# Minibinder mutations against a T9SS type A sorting domain-containing protein

The target is a T9SS type A sorting domain-containing protein from a Calditrichota bacterium.

Target sequence: MFATDAESFYILKFDSTATAIEADPQLPEAVVLQRNYPNPFNPSTTIEFSLPKHYDAELNIFDAQGRMVETLLADRLSAGTYQVEWNAARYASGVYFYQLRLRDSGAGAAPKIVETRKLLFLK

Starting binder sequence: SNFLENPENFRKLRELSRQFAQSTDPKEKRRIMRQMAELPGFLEPEELAAVEEIFRKKMEKAKQ

Every structure and effect on binding described here is computed, not measured.

## Mutant 1

What do the binder mutations p.Leu4Met and p.Phe42Tyr do together?

Prediction: Predicted affinity falls sharply from that of the starting design, the initial reference. Originally, loop residue Leu4 touches target Phe97 and Thr116, while loop residue Phe42 rests against target Val95, Lys118 and Leu120. The mutant cannot be placed reliably, and neither mutation can be blamed from this pair alone.

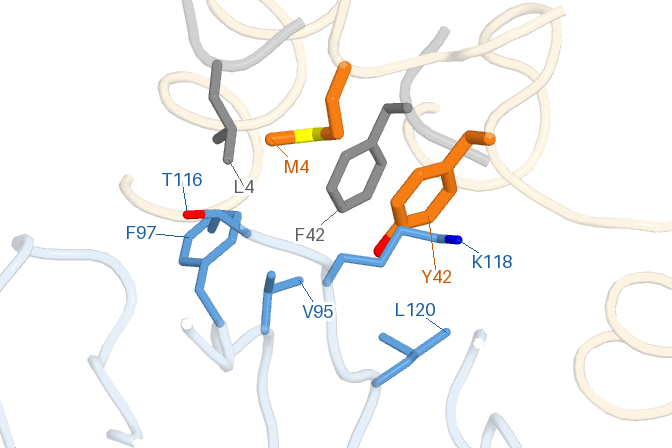
Mutations p.Phe42Tyr and p.Leu4Met, old side chains gray and new orange, with target Val95, Phe97, Thr116, Lys118 and Leu120 in blue. In every panel, a dashed line is a polar contact in that particular model; only those that persist from model to model count as bonds in the text.

## Mutant 2

How does p.Leu13Tyr, in helix 1, fare?

Prediction: It is expected to reduce affinity greatly. Binder Leu13 lies against target Val95 and Phe97, whereas the tyrosine version finds no convincing binding position. A rigid ring with a polar tip may fit this hydrophobic patch poorly.

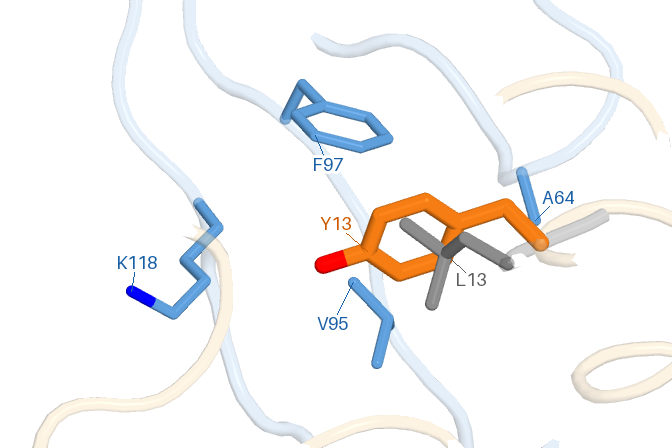
Mutation p.Leu13Tyr with target Ala64, Val95, Phe97 and Lys118.

## Mutant 3

What follows from p.Glu47Pro and p.Ile54Thr in helix 3?

Prediction: The modelled interface deteriorates severely, leaving the binder's placement uncertain. The reference's Glu47 hydrogen-bonds to target Asn39 and forms a salt bridge with target Lys118, while its Ile54 touches target Pro40. Proline removes the charge and may distort the helix, and threonine offers less hydrophobic surface.

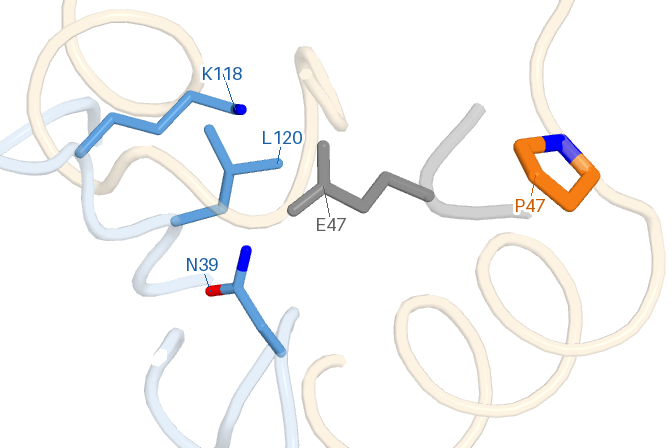
Mutation p.Glu47Pro, overlaid on the reference pose, with target Asn39, Lys118 and Leu120.

## Mutant 4

What happens with p.Ser17Pro and p.Phe42Met?

Prediction: Predicted affinity is far lower, and no dependable complex emerges. Binder Ser17 only grazes target Ala64, Gln65 and Val95, but proline could disrupt helix 1. Methionine also removes the aromatic ring beside target Val95 and Lys118, so either mutation could be responsible.

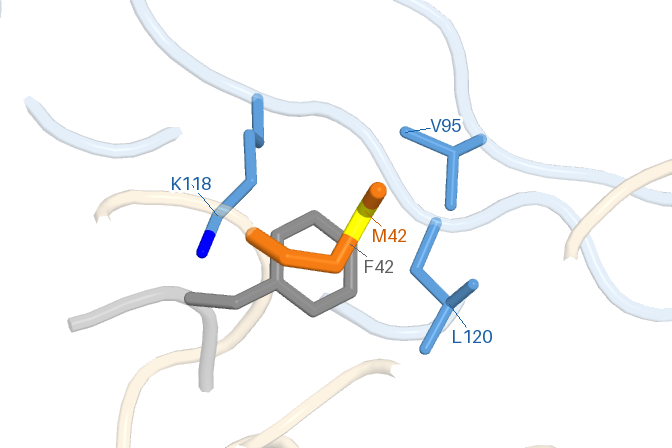
Mutation p.Phe42Met with target Val95, Lys118 and Leu120.

## Mutant 5

What does p.Leu4Met do alone?

Prediction: Predicted affinity rises, and this mutant becomes the reference. Like leucine, binder Met4 contacts target Phe97 and Thr116, and its flexible side chain may settle against them more easily. This points to p.Phe42Tyr as the likely problem in mutant 1.

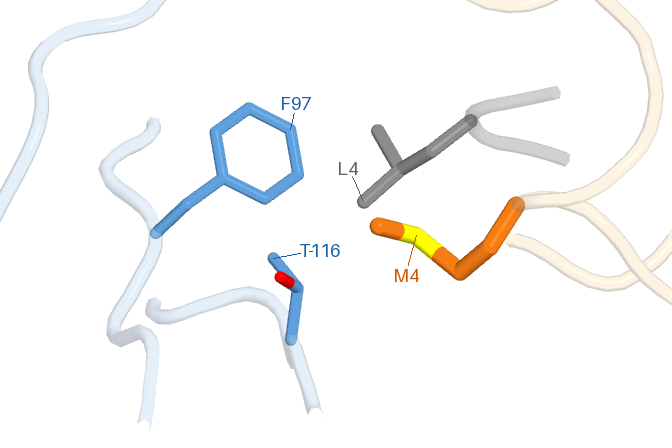
Mutation p.Leu4Met with target Phe97 and Thr116.

## Mutant 6

How do the loop mutations p.Phe3Tyr and p.Glu44Asp affect the design?

Prediction: The modelled interface improves, and both are carried forward. Binder Tyr3 leans on target Phe97, where phenylalanine had no consistent contact. The shorter Asp44 keeps the binder's salt bridge to target Arg35, though not the packing against it, and binder Leu13 loses target Val95. The added aromatic contact may help, but neither mutation is tested separately.

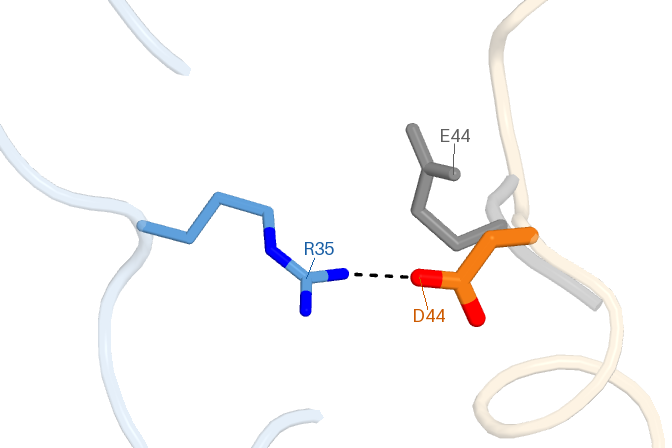
Mutation p.Glu44Asp with target Arg35.

## Mutant 7

What is the effect of p.Phe42Leu with p.Ile54Met?

Prediction: Predicted affinity falls steeply. Binder Leu42 retains the packing with target Val95 and Lys118 and the backbone hydrogen bond to the latter. Binder Met54 keeps target Leu122 but loses Pro40. Contacts elsewhere are both gained and lost, with binder Phe20 and Met36 leaving target Leu122 and Val95 respectively, which suggests a poorer overall fit.

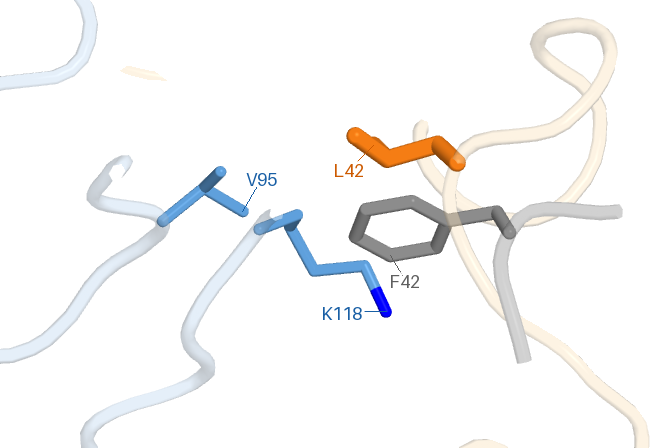
Mutation p.Phe42Leu with target Val95 and Lys118.

## Mutant 8

How does the binder respond to p.Leu43Ala and p.Lys58Glu?

Prediction: The pair is expected to reduce affinity substantially, and it yields no trustworthy binding position. Binder Leu43, in a loop, only brushes target Lys118 and Leu120. Lys58, in binder helix 3, hydrogen-bonds to the backbone of target Lys123. Glutamate cannot donate that bond, although the smaller alanine may also matter.

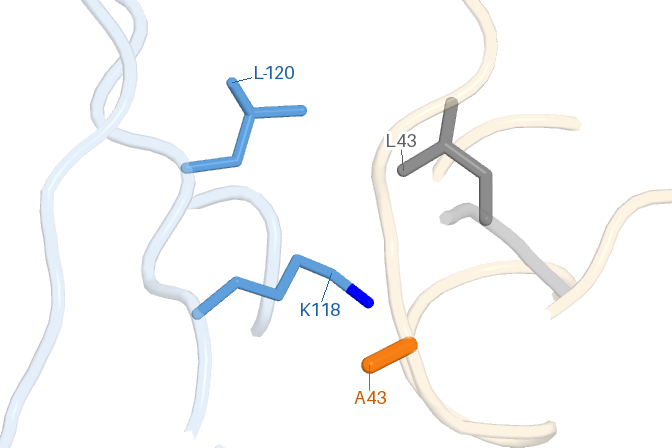
Mutation p.Leu43Ala, overlaid on the reference pose, with target Lys118 and Leu120.

## Mutant 9

What comes of p.Leu43Phe and p.Glu47Leu?

Prediction: Predicted affinity is lower. Binder Phe43 settles against target Leu120, and binder Leu47 against target Asn39 and Pro40. However, glutamate's salt bridges to target Arg35 and Lys118 disappear, along with its hydrogen bond to target Asn39. Hydrophobic contact seems an inadequate substitute at this positively charged site.

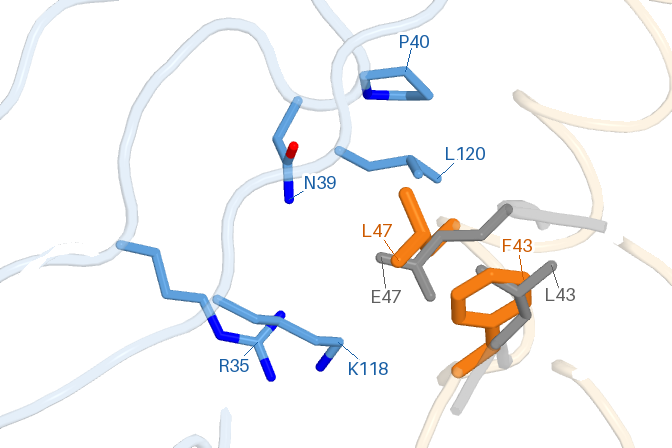
Mutations p.Glu47Leu and p.Leu43Phe with target Arg35, Asn39, Pro40, Lys118 and Leu120.

## Mutant 10

What does p.Ser17Ala do in helix 1?

Prediction: Predicted affinity is essentially unchanged, so the reference keeps serine. Alanine sits against target Val95, which serine only skims, but that small hydrophobic contact apparently adds little.

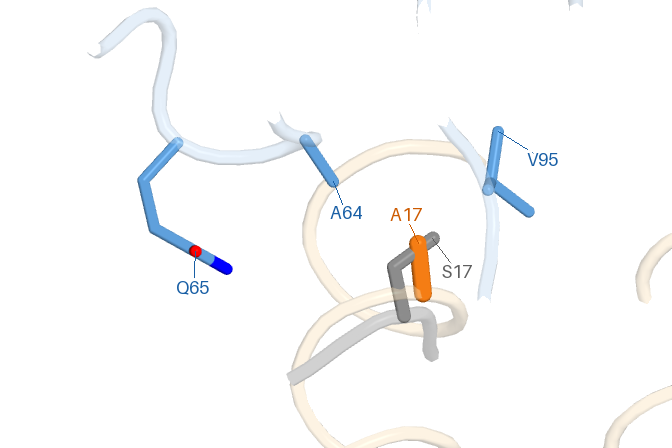
Mutation p.Ser17Ala with target Ala64, Gln65 and Val95.

## Mutant 11

How do p.Phe10Trp and p.Phe42Leu fare together?

Prediction: The modelled interface deteriorates. Trp10, in binder helix 1, keeps target Phe97 and also reaches Ala64 and Gly66, while binder Leu42 retains phenylalanine's partners. Despite some gains elsewhere, binder Met4, Met36 and Val51 lose target Thr116, Val95 and Pro40 respectively. Leu42 is shared with mutant 7, making it a suspect, though it is never isolated.

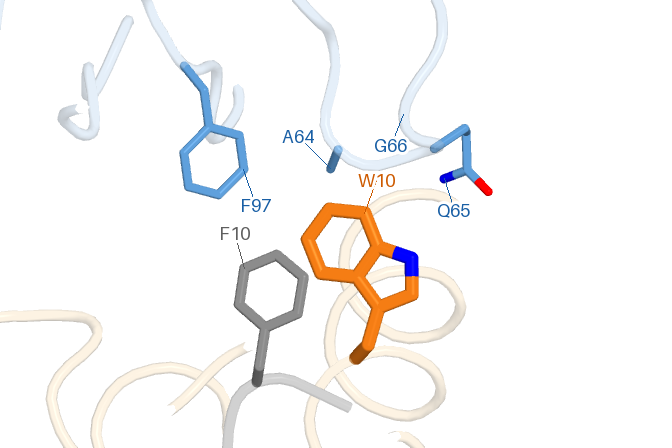
Mutation p.Phe10Trp with target Ala64, Gln65, Gly66 and Phe97.

## Mutant 12

What happens when one loop carries both p.Phe42Ser and p.Leu43Thr?

Prediction: Predicted affinity falls a long way. Binder Ser42 loses the contacts with target Val95 and Lys118, including the backbone hydrogen bond, and binder Thr43 merely grazes target Arg35. The binder shifts position, suggesting that small polar side chains cannot anchor this loop.

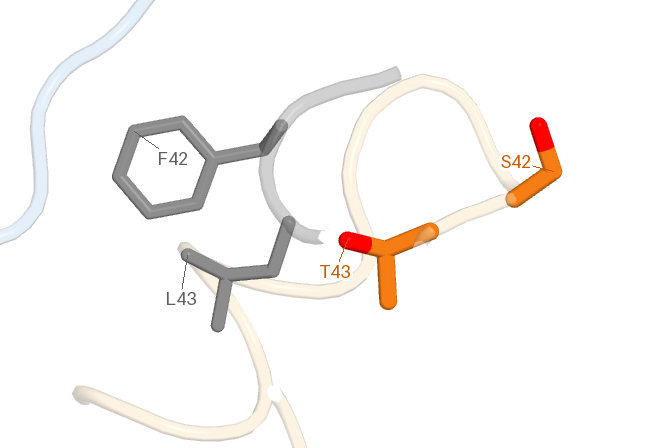
Mutations p.Phe42Ser and p.Leu43Thr, with the reference binder overlaid on the new pose.

## Mutant 13

What is the effect of p.Val51Tyr in helix 3?

Prediction: Predicted affinity is much lower, with no reliable arrangement of the complex. Binder Val51 nestles against target Pro40 and Leu122, where there is probably too little room for tyrosine.

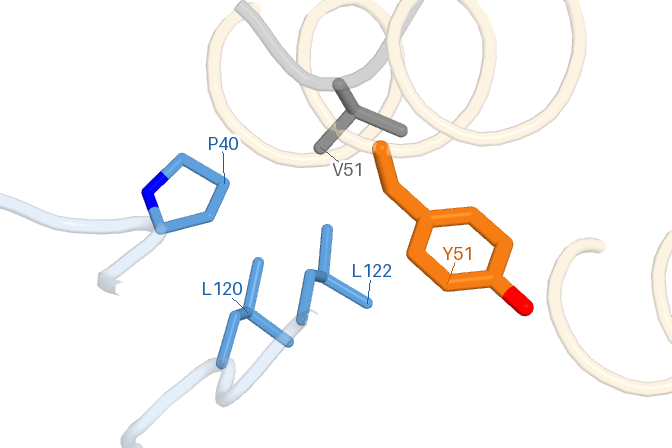
Mutation p.Val51Tyr with target Pro40, Leu120 and Leu122.

## Mutant 14

What do p.Gln22Ala in helix 1 and p.Lys27Glu in helix 2 do?

Prediction: Predicted affinity stays about level, and the reference stands. Neither position makes lasting contact with the target before or after mutation, which probably explains why even a charge reversal is tolerated.

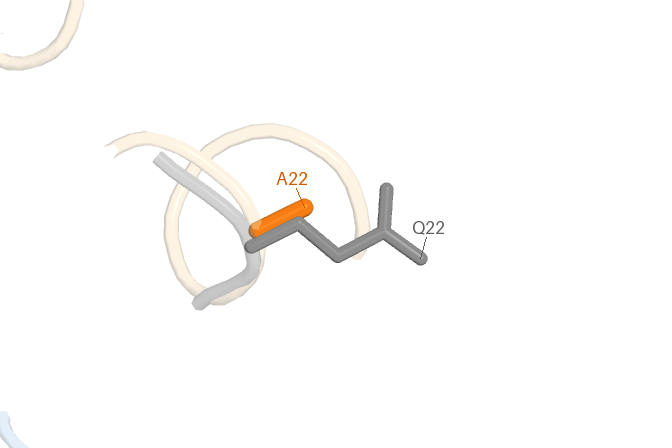
Mutation p.Gln22Ala, with no target residue near enough to show.

## Mutant 15

What follows from p.Leu13Met and p.Arg14Gln in helix 1?

Prediction: The pair is expected to enhance affinity and joins the reference. Binder Met13 packs against target Phe97, which leucine only brushes in the previous reference. Binder Gln14 keeps the hydrogen bond to the backbone of target Ala64 and its own backbone bond to target Gln65, but drops arginine's other contacts there. Methionine may supply reach without tyrosine's bulk, although the credit cannot be divided.

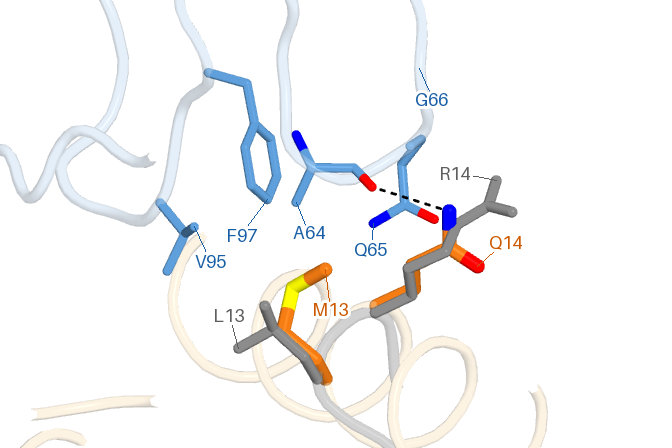
Mutations p.Arg14Gln and p.Leu13Met with target Ala64, Gln65, Gly66, Val95 and Phe97.

## Mutant 16

How does the design respond to p.Met13Leu and p.Glu47Asp?

Prediction: The modelled interface deteriorates greatly. The restored binder Leu13 still touches target Phe97, but binder Asp47 pairs with target Arg35 instead of Asn39 and Lys118. Binder Gln14 also loses its backbone bond to target Gln65. Aspartate may be too short to reach glutamate's partners, though losing methionine could contribute.

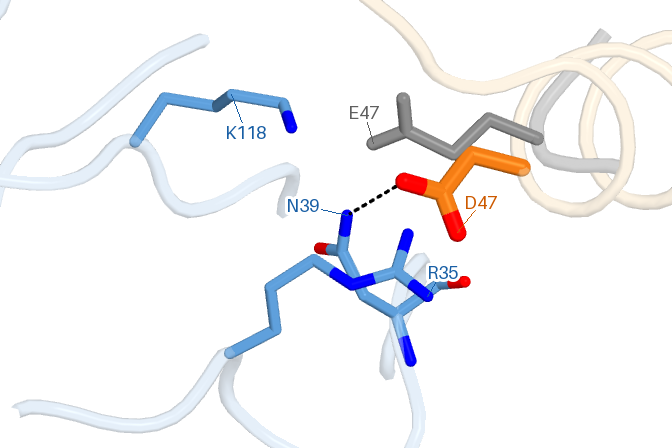
Mutation p.Glu47Asp with target Arg35, Asn39 and Lys118.

## Which design comes out best?

Mutant 15 does, with predicted affinity far above the starting design's and a confidently modelled interface. It carries p.Phe3Tyr, p.Leu4Met, p.Leu13Met, p.Arg14Gln and p.Glu44Asp.

Final binder sequence: SNYMENPENFRKMQELSRQFAQSTDPKEKRRIMRQMAELPGFLDPEELAAVEEIFRKKMEKAKQ

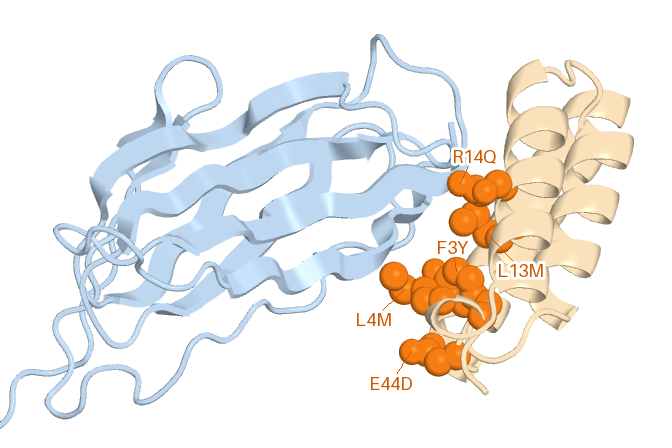
The final complex, with the target pale blue, the binder pale orange and side chains that differ from the start as orange spheres.

## What does this target want from a binder?

The predictions favor hydrophobic cover for the target's strands. Binder Met4, Phe10 and Met13 gather on target Phe97, although only Met4 shows a benefit in isolation. Binder Met36 and Phe42 cover target Val95, and every mutant replacing Phe42 fares worse, always alongside another mutation. On the target's loops, binder Phe20 and a compact Val51 meet target Leu122, while binder Ala50 and Ile54 meet target Pro40.

Around this core, the predictions favor acidic side chains facing positive charges: binder Asp44 for target Arg35, and binder Glu47 for target Lys118 and neighboring Asn39. Hydrogen-bond donors at binder positions 14 and 58 suit the backbone of target Ala64 and Lys123.

They disfavor tyrosine at binder positions 13 and 51. With less certainty, because the mutations come in pairs, they also argue against helix prolines, small polar residues at 42 and 43, a shorter or uncharged residue at 47, and charge reversal at 58.